# Nanobody variants against a DUF2383 domain-containing protein

The target is a DUF2383 domain-containing protein from the Bacteroidota/Chlorobiota group.

Target sequence: METNKTIDALNNLVEINNDRVEGYETALKETDAADLKTLFKNLIGTSQNNLNALSEEVLRLGGEPTASTRITGKFFRAWMDVKAALTGNDRHQILASCEFGEDKALEAYEEALKDSSKFSPEQVTMIREQQTRLRADHDRVRSLRDAAA

Starting nanobody, numbered sequentially along the chain: EVQVVESGGGLVQPGGSLRLSCAASGFTFPFRRVHVAWYRQAPGNQHERVAIITTNNLAFYRDSVKGRFTISRDNAKNTGYLQMNSLKSEDTAVYYCATILAPTRRSSDVTYYWGQGTQVTVSS

Predicted starting complex, target first:
């Protein structure tokens, strides 16, 4: 198992969680709705917990956690859509845009797990546990979106 | 020119406390882009990282100092800190601050900016 490839793969997941924290921190500042603020705080909390475990593992392997976020492509589009929906105060569209971004985060975790040979069994367990919590976040956003229709 | 300067070392009795400071200047990029870490080296030993605080404000510690040391940072002052409590003779070492420019998607290279070191001596 090549340690540098493992570090790079873990840092891709660090990057996803950095992006979630930055995106939802921005959204938190731009909404007046108390329940959306609570939701965004909870979503940030999930990614902060993920970052703690991922960063610890990167450091254990002799790497350094990345400061990068994913500010390209569909991830960028998702956060621009959330910002636009917040400006319009369109609750359903805000939540739909958040759900789309959550889908992209889940896809990134699934892609990482498709090539699990980069990871030890313990690292796979950690990544699957994080994926499970992200799926719970996604489903909560979707439920709130559907209730807002 | 990048400078990293430690202060706060000294002689202290076992069970005592010290607070180390790490003042950084001369960066062409924001201080929030660096991890701040403290390393130590006792005579005849290789240096070891004792604590690191990441760009995300997450703190990680070597097992031997957990619960006794606290790392922190003040990005507005370009400064990192190491609060060392319940000091033991085993903590005697030269302590070095490192400011570490975090890797990016475009480069896995990591740049370390080291201080000169400050002596911590724990002795009866």
């Amino acid at each position: 198992m090549e340690t540098n490839k493992t570090i790079d793969a873990l840092n891709n997941l660090v990057e996803i969680n950095n992006d979630r924290v930055e995106g939802y921190e921005t959204a938190l500042k731009e909404t007046d709705a108390a329940d959306l603020k609570t939701l965004f705080k909870n979503l940030i909390g999930t990614s902060q917990n993920n970052l703690n475990a991922l960063s610890e593992e990167v450091l254990r392997l002799g790497g350094e956690p990345t400061a990068s976020t994913r500010i390209t492509g569909k991830f960028f589009r998702a956060w621009m859509d959330v910002k636009a929906a917040l400006t319009g105060n369109d609750r359903h569209q805000i939540l739909a845009s958040c759900e789309f971004g959550e889908d992209k985060a889940l896809e990134a975790y699934e892609e990482a797990l498709k090539d699990s040979s980069k990871f030890s069994p313990e690292q796979v367990t950690m990544i699957r546990e994080q994926q499970t919590r992200l799926r719970a976040d996604h489903d909560r956003v979707r439920s709130l979106r559907d209730a807002a229709a | 020119e990048v400078q990293v300067v430690e202060s706060g070392g000294g002689l202290v009795q076992p069970g005592g406390s010290l607070r180390l400071s790490c003042a950084a200047s001369g960066f062409t990029f924001p201080f929030r882009r660096v991890h701040v870490a403290w390393y130590r080296q006792a005579p005849g030993n290789q240096h070891e990282r004792v604590a690191i605080i990441t760009t995300n404000n997450l703190a990680f510690y070597r097992d031997s100092v957990k619960g006794r040391f606290t790392i922190s940072r003040d990005n507005a002052k370009n400064t990192g800190y190491l609060q060392m409590n319940s000091l033991k003779s085993e903590d005697t070492a030269v302590y070095y601050c490192a400011t570490i420019l975090a890797p990016t998607r475009r480069s896995s290279d990591v740049t370390y900016y080291w201080g000169q070191g400050t002596q911590v001596t724990v002795s009866s």

All structures and effects on binding described here come from computation, not experiment.

## Trial 1: F60M and R105K

The F60M/R105K variant is predicted to bind more strongly than the starting design and becomes the incumbent. In CDR2, Met60 keeps Phe60's packing against target Glu56 and Leu59 but gives up Asn52 and Ser55. In CDR3, Arg105 forms a salt bridge with target Glu15 while lying near the like-charged target Arg70, whereas Lys105 has no stable partner.

Elsewhere, binder Ser107 gains contacts with target Ile7 and Asp8, and binder Leu58 shifts from target Leu51 to Ser55. The Ser107 contacts or reduced repulsion may help, but neither replacement can take the credit alone.

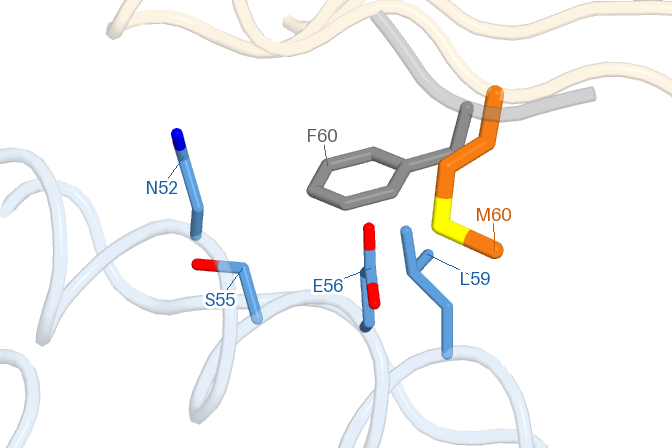
F60M, with the old side chain in gray, the new one in orange, and target Asn52, Ser55, Glu56 and Leu59 in blue. These views use one predicted model apiece and draw its polar contacts as dashes; only those that persist from model to model count as bonds in the text.

## Trial 2: I100R and Y112V

The predicted effect of I100R with Y112V on binding is strongly negative, so the incumbent stays. Both original CDR3 residues meet target Glu64, Ile100 by packing and Tyr112 by a hydrogen bond. The variant cannot be placed reliably on the target, leaving its contacts unknown. Valine lacks the hydroxyl for that bond, and arginine may fit poorly despite its complementary charge.

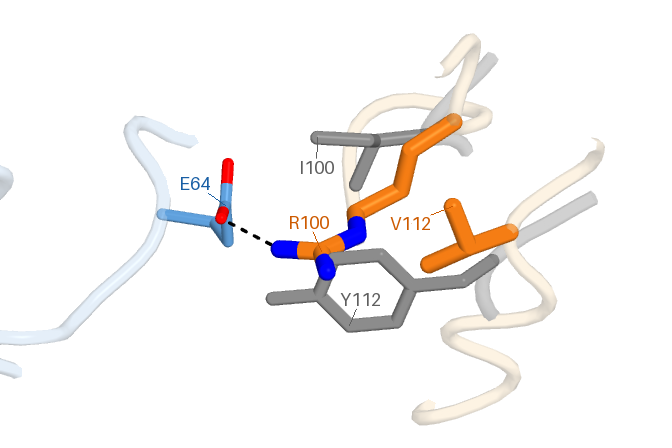
I100R and Y112V beside target Glu64.

## Trial 3: P103L

The computed binding verdict on P103L is an improvement, and the replacement is carried forward. In CDR3, Pro103 rests against target Glu64, Pro65 and Thr66, with a backbone hydrogen bond to Thr66. Leu103 only grazes target Thr66 and Ser68, but its neighbours engage more.

Binder Ala102 trades packing on target Ala67 for a hydrogen bond between their backbones, the backbone of binder Thr104 bonds to target Thr66, and binder Lys105 reaches target Asn11. Removing the proline ring plausibly frees CDR3 to align with the target loop.

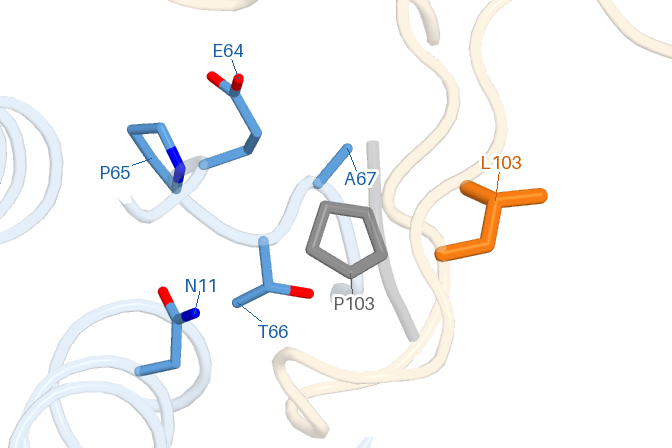
P103L with target Asn11 and the stretch from Glu64 to Ala67.

## Trial 4: N56L and S107G

For the N56L/S107G variant, we'd expect binding to be much weaker than the incumbent's, and it is dropped. In CDR2, Asn56 hydrogen-bonds to target Asn18, while the nonpolar Leu56 only packs against Asn18 and Val21. In CDR3, Ser107 touches target Ile7 and hydrogen-bonds to Asp8, while Gly107 instead bonds to the backbone of target Glu64.

Binder Lys105 also gains a backbone bond to target Asn11 and approaches Arg70, suggesting a rearranged loop. Lost polar contacts at either replaced position could be responsible.

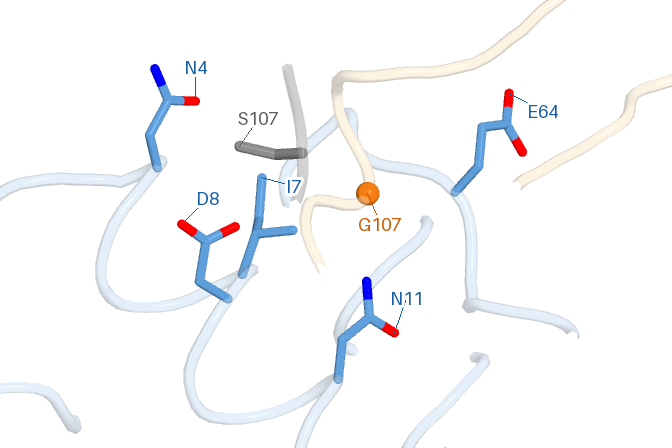
S107G with target Asn4, Ile7, Asp8, Asn11 and Glu64.

## Trial 5: K105R

With K105R, the binder is modelled to hold the target about as tightly as the incumbent does, so lysine stays. Both side chains lie against target Asn11 and Asn12 and form a salt bridge with Glu15. Arginine loses the hydrogen bond to Asn12 and sits near target Arg70, apparently at little cost.

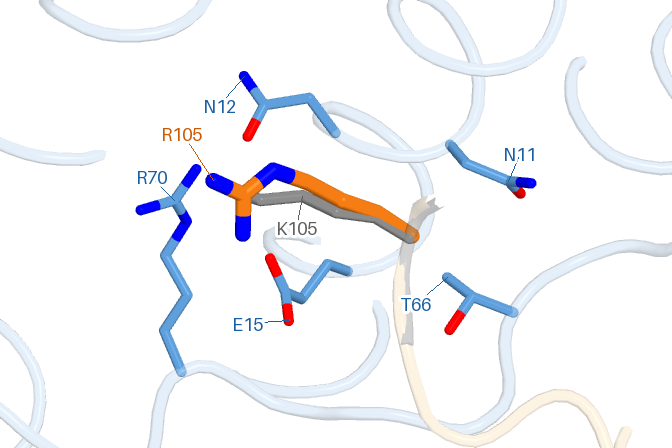
K105R with target Asn11, Asn12, Glu15 and Arg70.

## Trial 6: K105G

The K105G variant is predicted to bind about as strongly as the incumbent and is not adopted. Glycine gives up the salt bridge to target Glu15 and the hydrogen bond to Asn12, merely brushing Asp8, Asn11 and Thr66. Binder Ser107 also leaves target Ile7. The lysine's contacts seem to add little overall, perhaps because pairing charges barely repays the cost of removing their water.

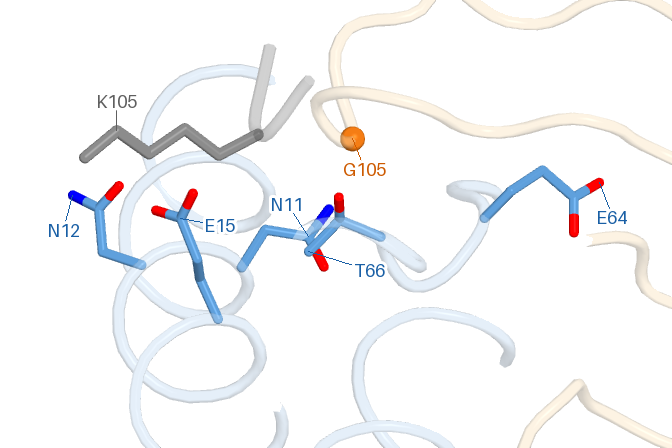
K105G with target Asn11, Asn12, Glu15 and Thr66.

## Trial 7: M60F

The modelled effect of M60F on binding is positive, and the restored phenylalanine joins the incumbent. Like Met60, it packs against target Glu56 and Leu59, and it adds Ser55. Binder Leu58 moves from target Ser55 and Glu56 back to Leu51.

A broad, rigid ring may cover this helix better than a flexible methionine. This casts doubt on F60M as the source of the gain in trial 1, although CDR3 has since changed.

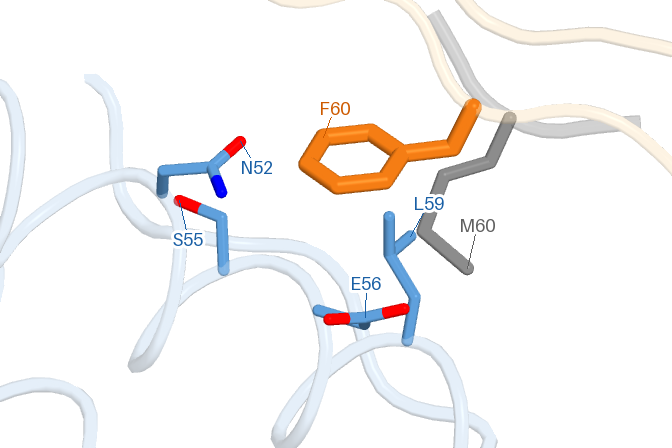
M60F against target Asn52, Ser55, Glu56 and Leu59.

## Trial 8: I52Y and I100H

The computed verdict on I52Y with I100H is much worse binding, and neither is kept. Ile52 in CDR2 rests on target Leu59, and the larger Tyr52 extends to Pro65 and Glu64, hydrogen-bonding to the latter. Binder His100 keeps Ile100's packing on Glu64 and also hydrogen-bonds to it.

Meanwhile, framework Arg49 loses its salt bridge to target Glu64 and settles against Leu59. Binder His35 and Thr55 lose their packing on target Pro65 and Ala67, respectively. The added bulk may displace better contacts than it creates, though the two replacements cannot be separated.

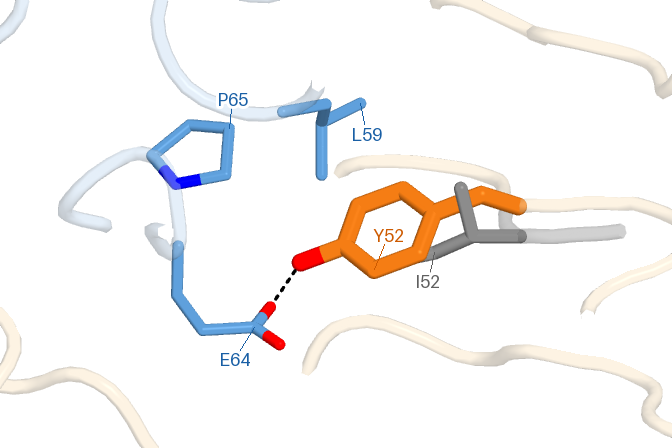
I52Y with target Leu59, Glu64 and Pro65.

## Trial 9: A102S and K105R

For the A102S/K105R variant, we'd expect binding on par with the incumbent, which stays. Ser102 in CDR3 preserves alanine's backbone bonds to target Thr66 and Ala67 and adds a hydrogen bond to the Pro65 backbone. Binder Arg105 retains lysine's polar links to target Asn12 and Glu15 but lies near Arg70. Since K105R alone is neutral in trial 5, the added hydroxyl probably contributes little.

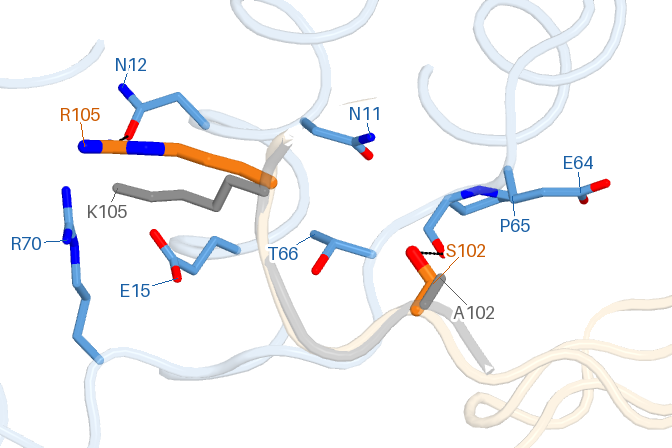
A102S and K105R with target Asn12, Glu15, Pro65, Thr66 and Arg70.

## Trial 10: L58F

With L58F, predicted binding is about as tight as the incumbent's, and leucine is retained. Both CDR2 side chains sit against target Leu51 and Asn52. The ring also reaches Gln48, while binder Lys105 loses its packing on target Glu15. Either hydrophobic residue appears adequate for this patch of helix.

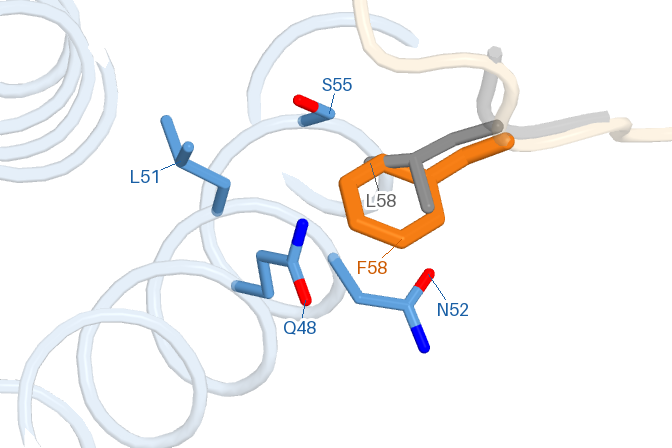
L58F against target Gln48, Leu51, Asn52 and Ser55.

## Trial 11: R33I

The R33I variant is expected to bind about as strongly as the incumbent and is set aside. Arginine and isoleucine at this CDR1 position both only skim target Ala67, which may explain why removing the charge matters so little.

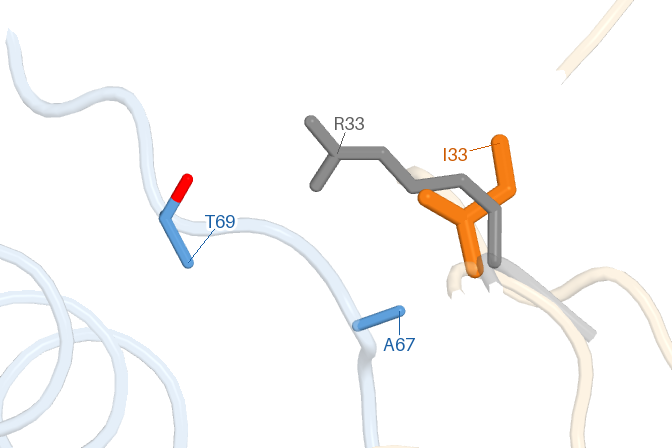
R33I near target Ala67 and Thr69.

## Trial 12: R33L and H35S

The predicted effect of R33L with H35S on binding is neutral, leaving the incumbent unchanged. Binder Leu33, like arginine, makes only glancing contact with target Ala67. Also in CDR1, His35 packs against target Pro65 and hydrogen-bonds to its backbone, whereas Ser35 makes no lasting contact. The histidine's interactions thus seem dispensable, at least alongside Leu33.

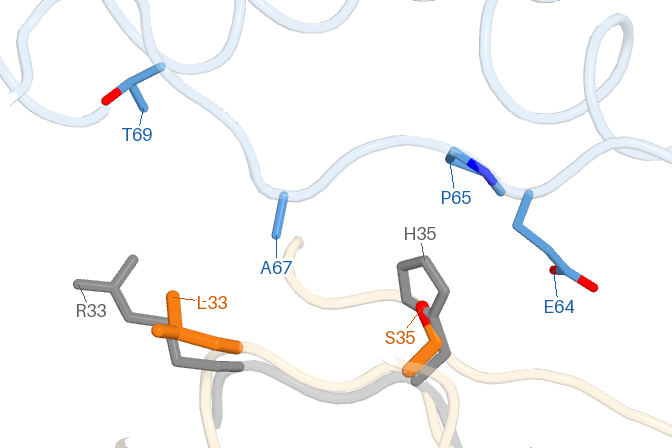
R33L and H35S with target Glu64, Pro65, Ala67 and Thr69.

## Trial 13: H35F

The computed verdict on H35F is sharply worsened binding, and histidine stays. No dependable bound arrangement emerges to compare with His35's contacts on target Pro65. Because serine is tolerated, the lost hydrogen bond alone is an unlikely cause. A larger, wholly nonpolar ring may fit badly beside the target backbone.

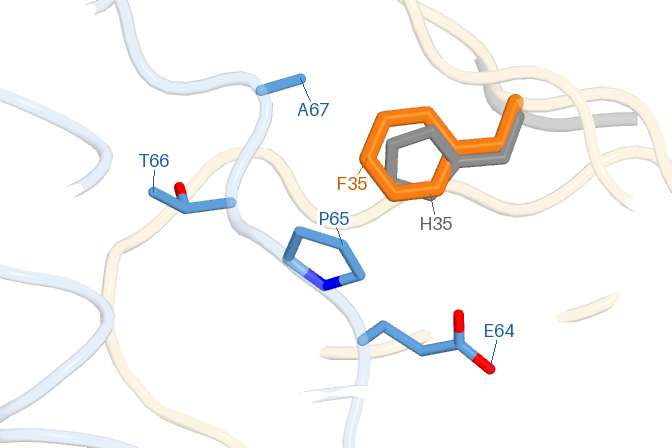
H35F beside target Glu64, Pro65, Thr66 and Ala67.

## Trial 14: N56Y

For the N56Y variant, we'd expect binding to be far weaker than the incumbent's, and it is dropped. Tyr56 exchanges asparagine's hydrogen bond to target Asn18 for packing on Asn18 and Glu22 and a hydrogen bond to Glu22. Together with the paired N56L result, this suggests that the site prefers a compact polar partner for Asn18.

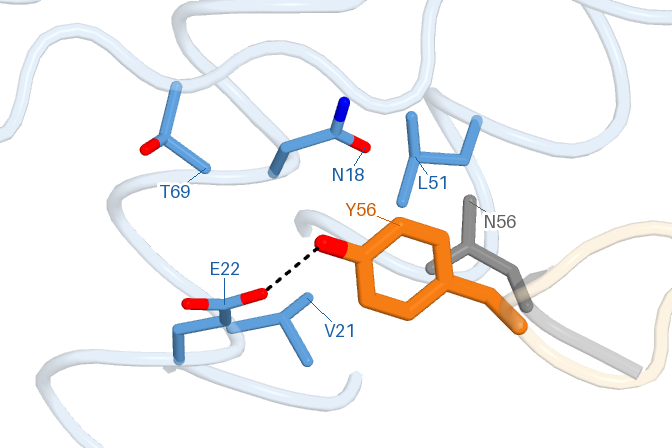
N56Y with target Asn18, Val21 and Glu22.

## Trial 15: T104S

With T104S, the binder is predicted to hold the target much as the incumbent does, so threonine remains. Either residue in CDR3 bonds to target Thr66 through its backbone, which likely makes threonine's methyl group unimportant.

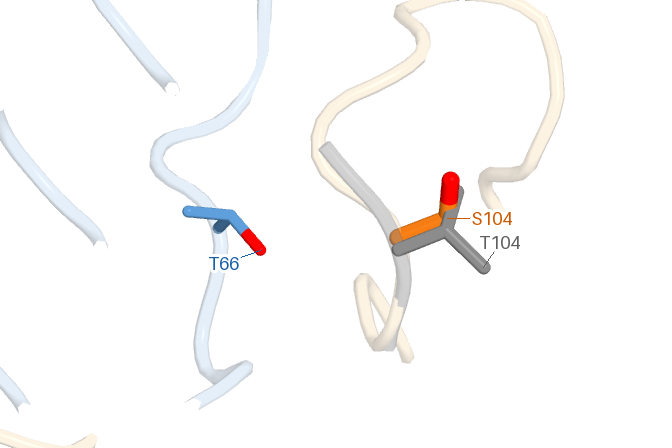
T104S beside target Thr66.

## The resulting design: P103L and R105K

The best design is the incumbent from trial 7, which is predicted to bind far more strongly than the start. It carries P103L and R105K, with position 60 back at phenylalanine.

Final sequence: EVQVVESGGGLVQPGGSLRLSCAASGFTFPFRRVHVAWYRQAPGNQHERVAIITTNNLAFYRDSVKGRFTISRDNAKNTGYLQMNSLKSEDTAVYYCATILALTKRSSDVTYYWGQGTQVTVSS

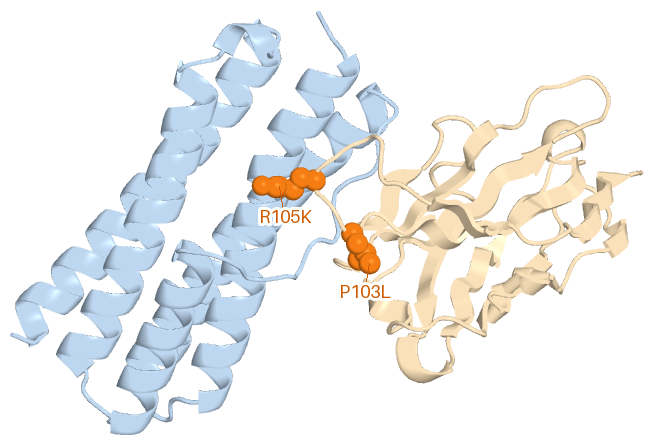
The final complex, with the target in pale blue, the binder in pale orange, and the P103L and R105K side chains as orange spheres.

## What this target wants from a binder

The predictions favor a binder that grips the target loop from Glu64 to Ala67. Binder Arg49 supplies a positive charge for Glu64, Tyr112 a hydrogen bond, and Ile100 and Val110 aliphatic packing. The binder backbone at 102 and 104 bonds to the same loop, with leucine preferred over proline at 103.

On the helices, they favor hydrophobic binder residues against target Leu51 to Leu59: isoleucine at 52, leucine or phenylalanine at 58, and phenylalanine at 60. Small polar side chains sit alongside, with binder Asn56 meeting target Asn18 and binder Ser107 meeting target Asp8. Binder positions 33, 102, 104 and 105 tolerate the alternatives tried, and 35 accepts histidine or serine.

The predictions argue against H35F and N56Y, and against the pairs I100R/Y112V, N56L/S107G and I52Y/I100H, whose members are untested alone. Extra bulk that disturbs the existing polar contacts with target Glu64 or Asn18 appears costly, even when it brings new hydrogen bonds.